# Editing a minibinder against a Vibrio DUF2492 protein

The starting design is a helical, lysine-rich minibinder of 79 residues. Modeling cannot settle how it sits on its target, a DUF2492 domain-containing protein from Vibrio.

Target sequence: MSQSVHAHQVLHLLAEQDLNLQQLLERIELSFGNDATFHTCSREGMTIEELLEFFVQRQKIFVEGEMLSLNAARVCSH

Starting design: NKKFILKLLKLIKKFLMKAEKFLKKLKKNLKLSRKQKKFLQEMEVDVQPAIIQVMIMEFKVKKKMKKMKKKKKKKKKKN

Structure prediction before any mutation:
């Protein structure tokens, strides 16, 4: 069974350290599996592509060069 | 051709990163009104999702090429 992973779990990986995209995708695969889907408070059944696009559009993460970093000001702590 | 696609994606990524840097430089170096800053911010926000999508496509193409190389090694022994 695939599991639905909350977006906060992915953001937590970036809170531990800045990662490039390849490193983040590898960590997600190891932590949650190849066929995981993702959800937020308002959206369900997202692919990792959709989740990452959502994060950037909502300014929850930034892309600088090849690195992804967390925007602490916009992360929902609840 | 996946190799060509990879080269194109890398070029697109490089171009988008330069465009983002230019937009940020424009915002910092010019005395802009709040409306002008908002317009540039919206353009910058559009660039970042594009960068992420190109990087994800690049990763997926690289991963598929790895799988295909493993399957093709039987056929590579010609000549």
């Amino acid at each position: 069974m695939s599991q639905s992973v909350h977006a906060h779990q992915v953001l937590h990986l970036l809170a531990e350290q800045d990662l490039n995209l390849q490193q983040l995708l590898e960590r997600i695969e190891l932590s949650f599996g190849n066929d995981a889907t993702f959800h937020t408070c308002s959206r369900e059944g997202m692919t990792i592509e959709e989740l990452l696009e959502f994060f950037v559009q909502r300014q929850k993460i930034f892309v600088e060069g090849e690195m992804l970093s967390l925007n602490a000001a916009r992360v929902c702590s609840h | 051709n996946k190799k060509f696609i990879l080269k194109l994606l890398k070029l697109i990524k490089k171009f988008l990163m330069k465009a983002e840097k230019f937009l940020k430089k424009l915002k910092k170096n010019l005395k802009l009104s709040r409306k002008q800053k908002k317009f540039l911010q919206e353009m910058e926000v559009d660039v970042q999702p594009a960068i992420i999508q190109v990087m994800i496509m690049e990763f997926k193409v690289k991963k598929k090429m790895k799988k295909m190389k493993k399957k093709k090694k039987k056929k590579k022994k010609k000549n």

All structures here are computed, so every effect on binding is a prediction rather than a measurement. Each step edits the parent, the best design so far.

## K13R/Q48Y/I52L/Q53M

Binder Lys13 lies in the first helix, and Gln48, Ile52 and Gln53 in the second, all without known partners. What does replacing them together do? It brings a predicted loss. Placement remains uncertain, and no single edit can be blamed.

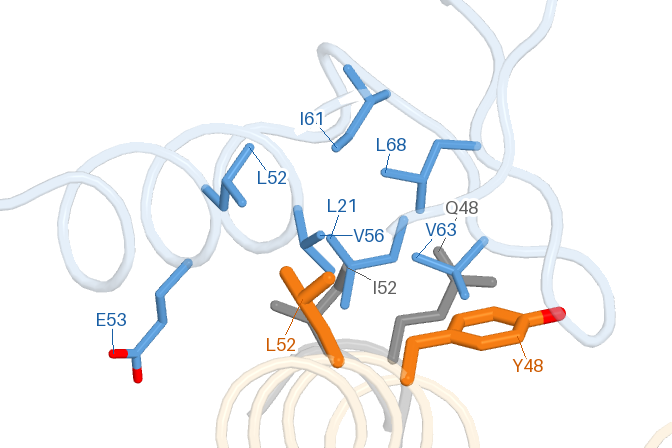
I52L and Q48Y near target Leu52, Val56 and Val63, with old side chains gray, new ones orange and target residues blue. Each close-up shows one of several predicted models, with close polar atoms joined by dashes; the text goes by what most predictions agree on, which may be fewer bonds.

## M17Y

Does tyrosine help in place of the first helix's Met17, whose contacts are unresolved? The score hardly moves. Tyr17 meets target Gly65 and hydrogen-bonds to its backbone, but the edit is not kept.

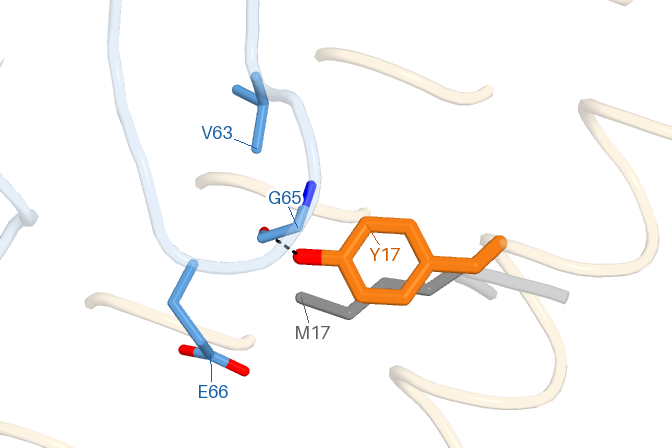
M17Y beside target Val63, Gly65 and Glu66.

## K10Q

Lys10, on the same binder helix, has no established partner. Does removing its charge matter? The prediction is essentially unchanged and the pose still unclear, so lysine stays.

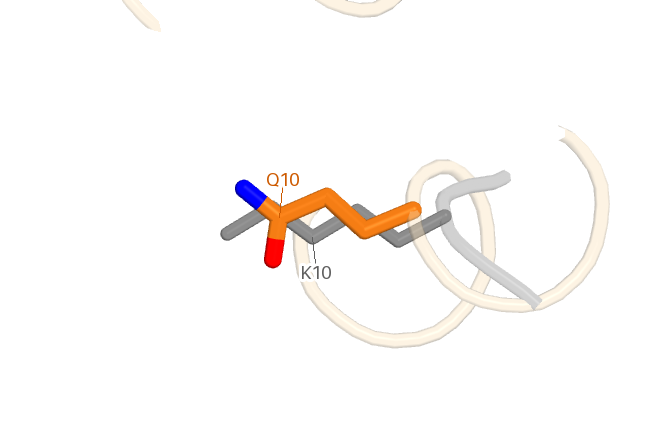
K10Q, with no target residue near enough to draw.

## Q53R

What if binder Gln53, also without a defined contact, becomes arginine? This scores above the parent and is kept. Arg53 forms salt bridges with target Glu49 and Glu53, suggesting that a long, positive side chain helps locate the binder on this acidic stretch of helix.

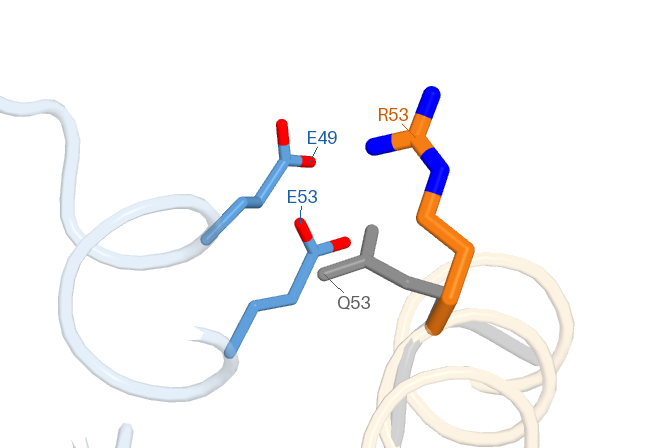
Q53R with target Glu49 and Glu53.

## P49V

Binder Pro49, within the second helix, rests against target Val56 and Gln57. How does valine compare? It gives a large predicted gain and carries forward. Val49 retains both contacts and adds target Glu53, though binder Gln48 leaves target Val56. Valine restores the backbone hydrogen-bond donor that proline lacks, so a more regular helix may be the main benefit.

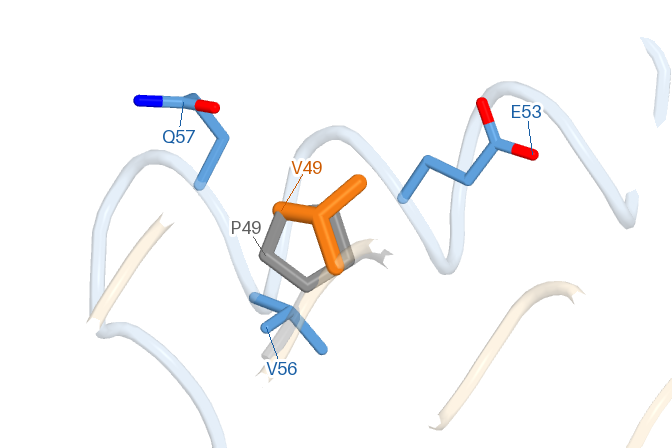
P49V with target Glu53, Val56 and Gln57.

## K13L

Binder Lys13 now forms a salt bridge with target Glu66. Can leucine stand in? The result is a predicted loss. Leu13 finds no lasting partner. Despite new contacts elsewhere, including binder Lys24 with target Glu64, binder Gln48 loses target Val63 and binder Val45 loses target Gln59. This wider shift may matter more than the missing bridge.

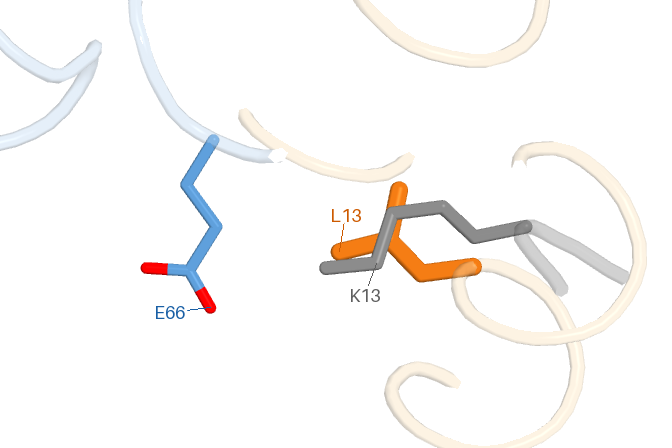
K13L near target Glu66.

## E20R

Glu20, in the binder's first helix, only grazes target Val63. What does reversing its charge do? The design scores level with the parent, which stays. Arg20 bridges to target Glu64 and hydrogen-bonds to the Val63 backbone, but binder Ile56 loses target Leu52, perhaps offsetting those additions.

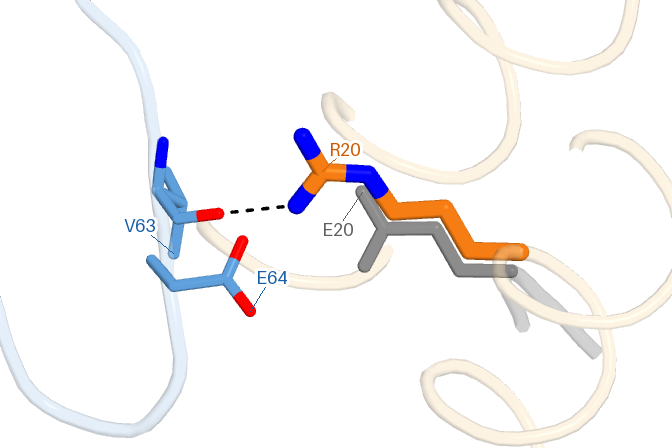
E20R with target Val63 and Glu64.

## I51F

Ile51, in the binder's second helix, also brushes target Val63. How does a larger side chain fare? It scores below the parent. Phe51 reaches target Val63 and Gly65, while binder Gln48 and Met55 lose Val63, including Gln48's backbone hydrogen bond. The ring probably crowds its neighbors off this strand.

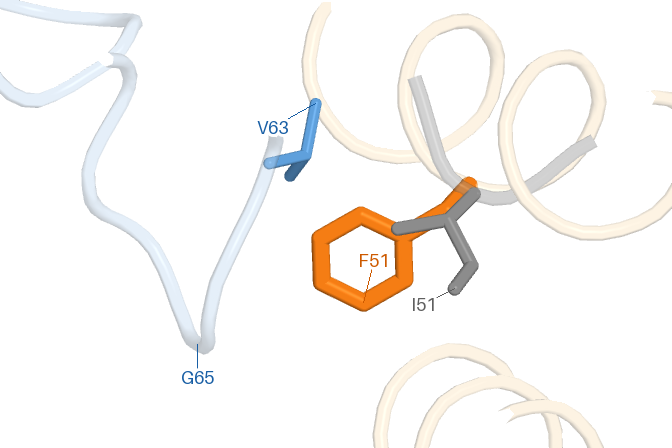
I51F with target Val63 and Gly65.

## R53Y

Binder Arg53 holds a salt bridge with target Glu53. Will tyrosine serve? A predicted loss follows. Tyr53 hydrogen-bonds to that glutamate and touches target Glu49, but binder Gln48 loses its bond to the target backbone, and other contacts shift. This acidic patch appears to prefer a positive charge.

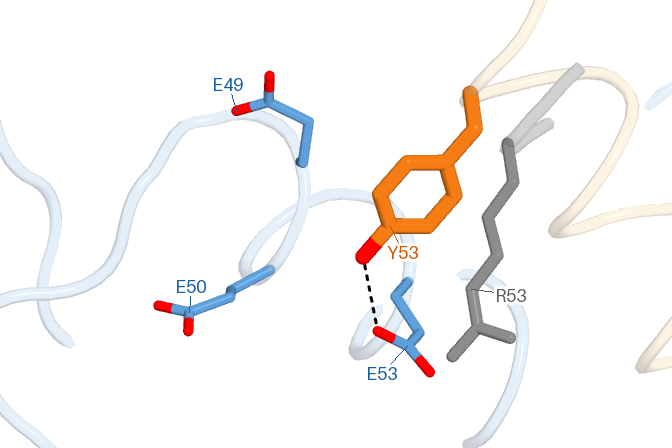
R53Y with target Glu49, Glu50 and Glu53.

## V45I/I52L/I56F/F59Y

Along the binder's second helix, Val45 touches target Gln57 and Gln59, and Ile52 touches target Glu53, Val56, Val63 and Leu68. Binder Ile56 meets target Leu21, Glu49 and Leu52, while binder Phe59 meets target Gln22 and Leu25. What happens when all four change?

The combination earns a predicted gain and becomes the parent. Ile45 keeps the same partners, binder Leu52 lies against target Leu52 and Glu53, and Tyr59 retains only target Leu25. Phe56 adds target Leu25 and Ile48, plausibly filling a hydrophobic patch better. An unfavorable approach between binder Glu58 and target Glu66 also disappears. No edit can be credited alone, and I52L appeared in the earlier losing combination too.

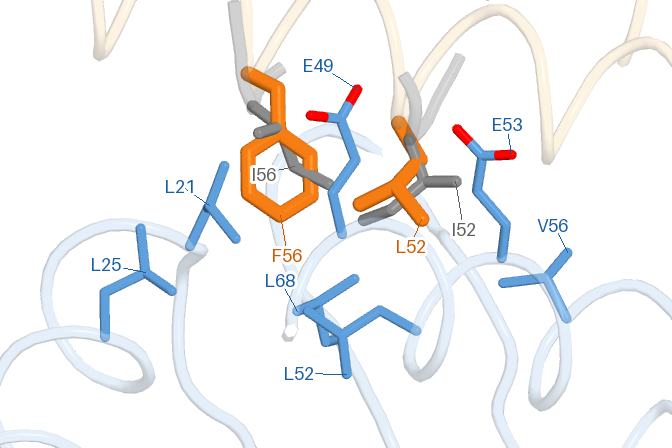
I52L and I56F with target Leu21, Leu25, Glu49, Leu52 and Glu53.

## K66Y

Farther along that helix, binder Lys66 just reaches target Gln22. Does tyrosine make a difference? Hardly any is predicted, and lysine remains. Tyr66 has no consistent contact, suggesting a position outside the interface.

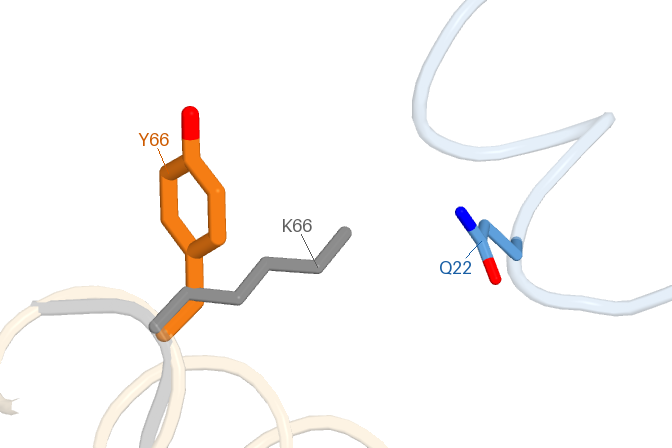
K66Y near target Gln22.

## K13L

In the current parent, binder Lys13 both lies against target Glu66 and bridges to it. How does leucine fare here? This time the scores are comparable, and lysine stays. Leu13 keeps touching Glu66 with no contacts lost elsewhere, so the bridge seems dispensable when the surrounding interface holds.

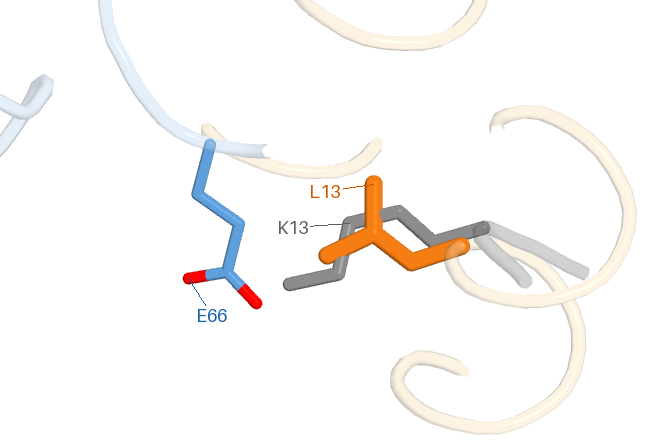
K13L beside target Glu66.

## F4K

Phe4, early in the binder's first helix, has no regular target partner. What does lysine do there? It leaves the prediction about where it was and is dropped. Lys4 likewise stays clear of the target.

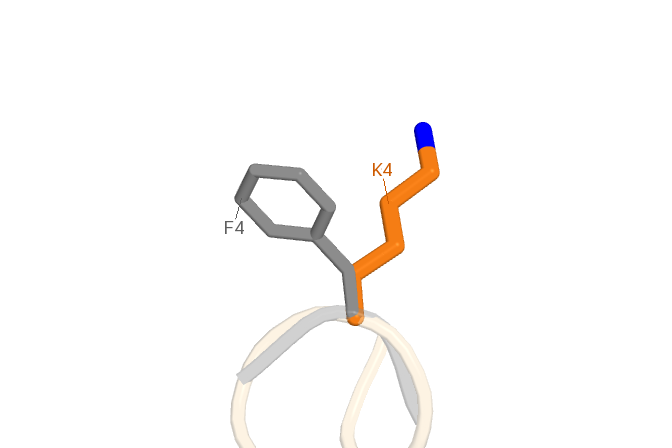
F4K, with no target residue within drawing range.

## I45L

Binder Ile45 sits against target Gln57 and Gln59. Is its isomer leucine interchangeable with it? Leucine scores below the parent. It keeps only Gln59, whereas valine and isoleucine can both reach Gln57 as well, so branching close to the backbone probably suits this spot.

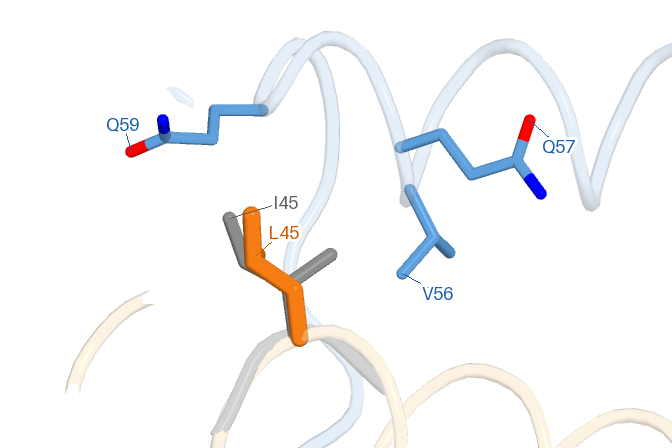
I45L with target Val56, Gln57 and Gln59.

## E20H

Binder Glu20 still skims target Val63. What about histidine? The edit yields a predicted gain and is adopted. His20 makes only glancing contact with target Val63 and Glu64, which does not explain the result. Removing a negative charge near Glu64 could help, but arginine also did that, in an earlier parent, without benefit.

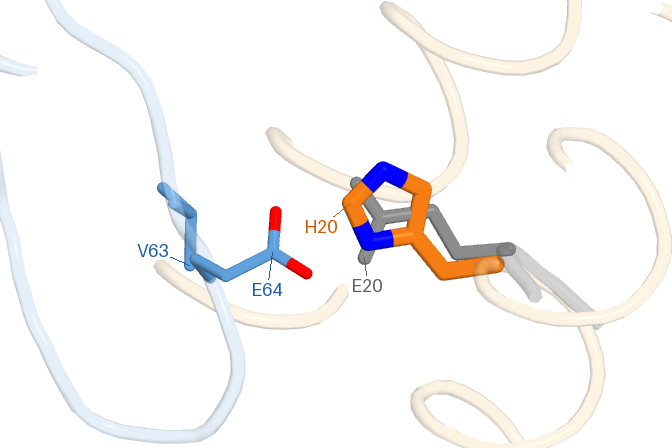
E20H with target Val63 and Glu64.

## M17I

Binder Met17 now lies against target Gly65. Does a branched side chain change things? The two designs score alike, and methionine stays. Ile17 touches the same glycine, as tyrosine did, suggesting a tolerant position.

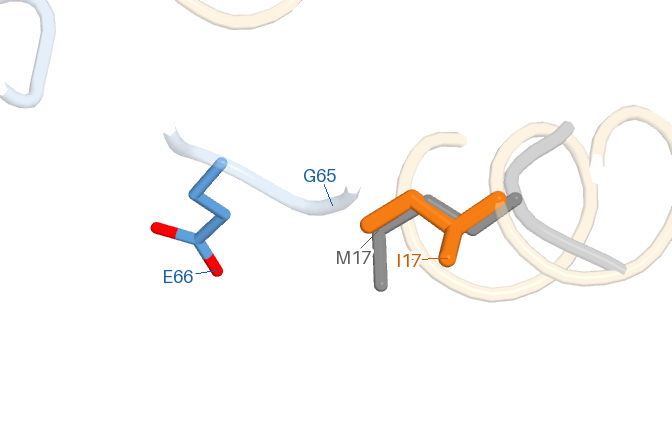
M17I with target Gly65 and Glu66.

## K3R

Lys3, near the binder's amino terminus, makes no persistent target contact. Does arginine alter the picture? There is no clear predicted change, so the parent stands. Arg3 finds no partner either, although binder Tyr59 picks up target Gln22.

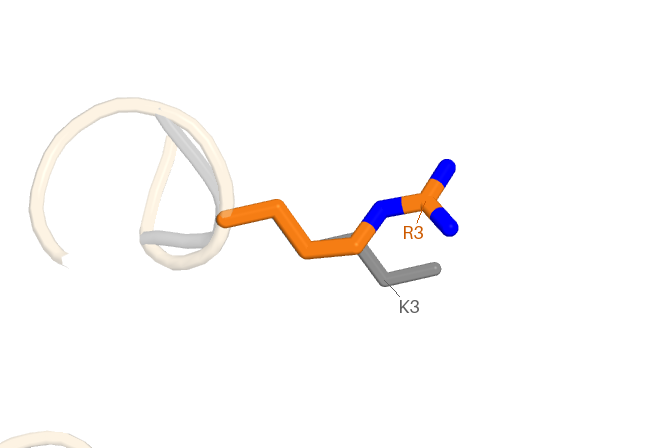
K3R, with no target residue close enough to show.

## M55L

Binder Met55, in the second helix, contacts target Leu21 and Glu66. How does leucine do? It roughly ties the parent and is not kept. Leu55 preserves both contacts, and binder Tyr59 again reaches target Gln22. Either nonpolar side chain seems to fit.

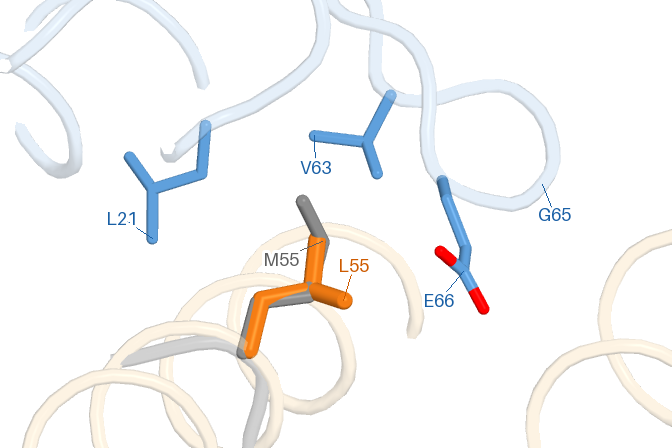
M55L with target Leu21, Val63, Gly65 and Glu66.

## The final design and what the target wants

The best design carries E20H/V45I/P49V/I52L/Q53R/I56F/F59Y. It scores far above the start, with a confidently modeled interface.

Final design: NKKFILKLLKLIKKFLMKAHKFLKKLKKNLKLSRKQKKFLQEMEIDVQVAILRVMFMEYKVKKKMKKMKKKKKKKKKKN

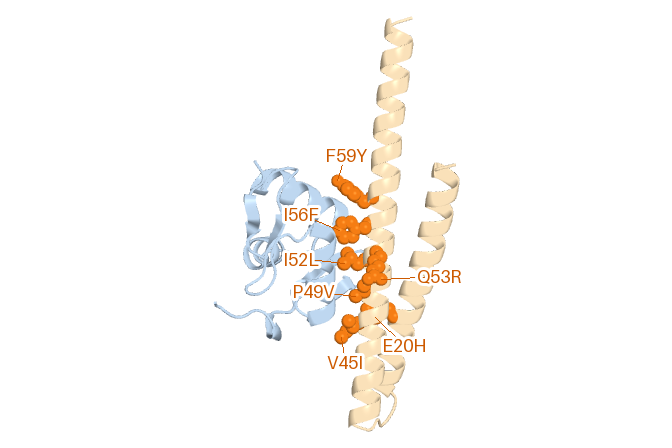
The final complex, with the target pale blue, the binder pale orange and side chains that differ from the start as orange spheres.

The predictions favor a proline-free second helix with a hydrophobic face. Binder Val49 covers target Glu53 and Val56, and a side chain branched near the backbone at 45 spans target Gln57 and Gln59. Binder Leu52, Phe56 and Tyr59 together cover the patch around target Leu21, Leu25, Ile48 and Leu52, though their individual contributions are untested. Methionine or leucine suits binder position 55.

Polar contacts frame this face. The predictions favor arginine at binder 53, opposite target Glu53, and binder Lys60 pairs with target Glu49. Binder Gln41 hydrogen-bonds to target Gln59, and binder Gln48 to the target's Val63 backbone, a bond missing from several lower-scoring designs.

The first helix looks more tolerant. Its Lys13 and Lys24 pair with target Glu66 and Glu64, Met17 covers target Gly65, and histidine is favored at 20 for unclear reasons. Edits at binder positions 3, 4, 10 and 66 make little predicted difference. The models argue against proline at 49, leucine at 45, a bulky ring at 51 and tyrosine at 53, and against adding a contact at the expense of its neighbors.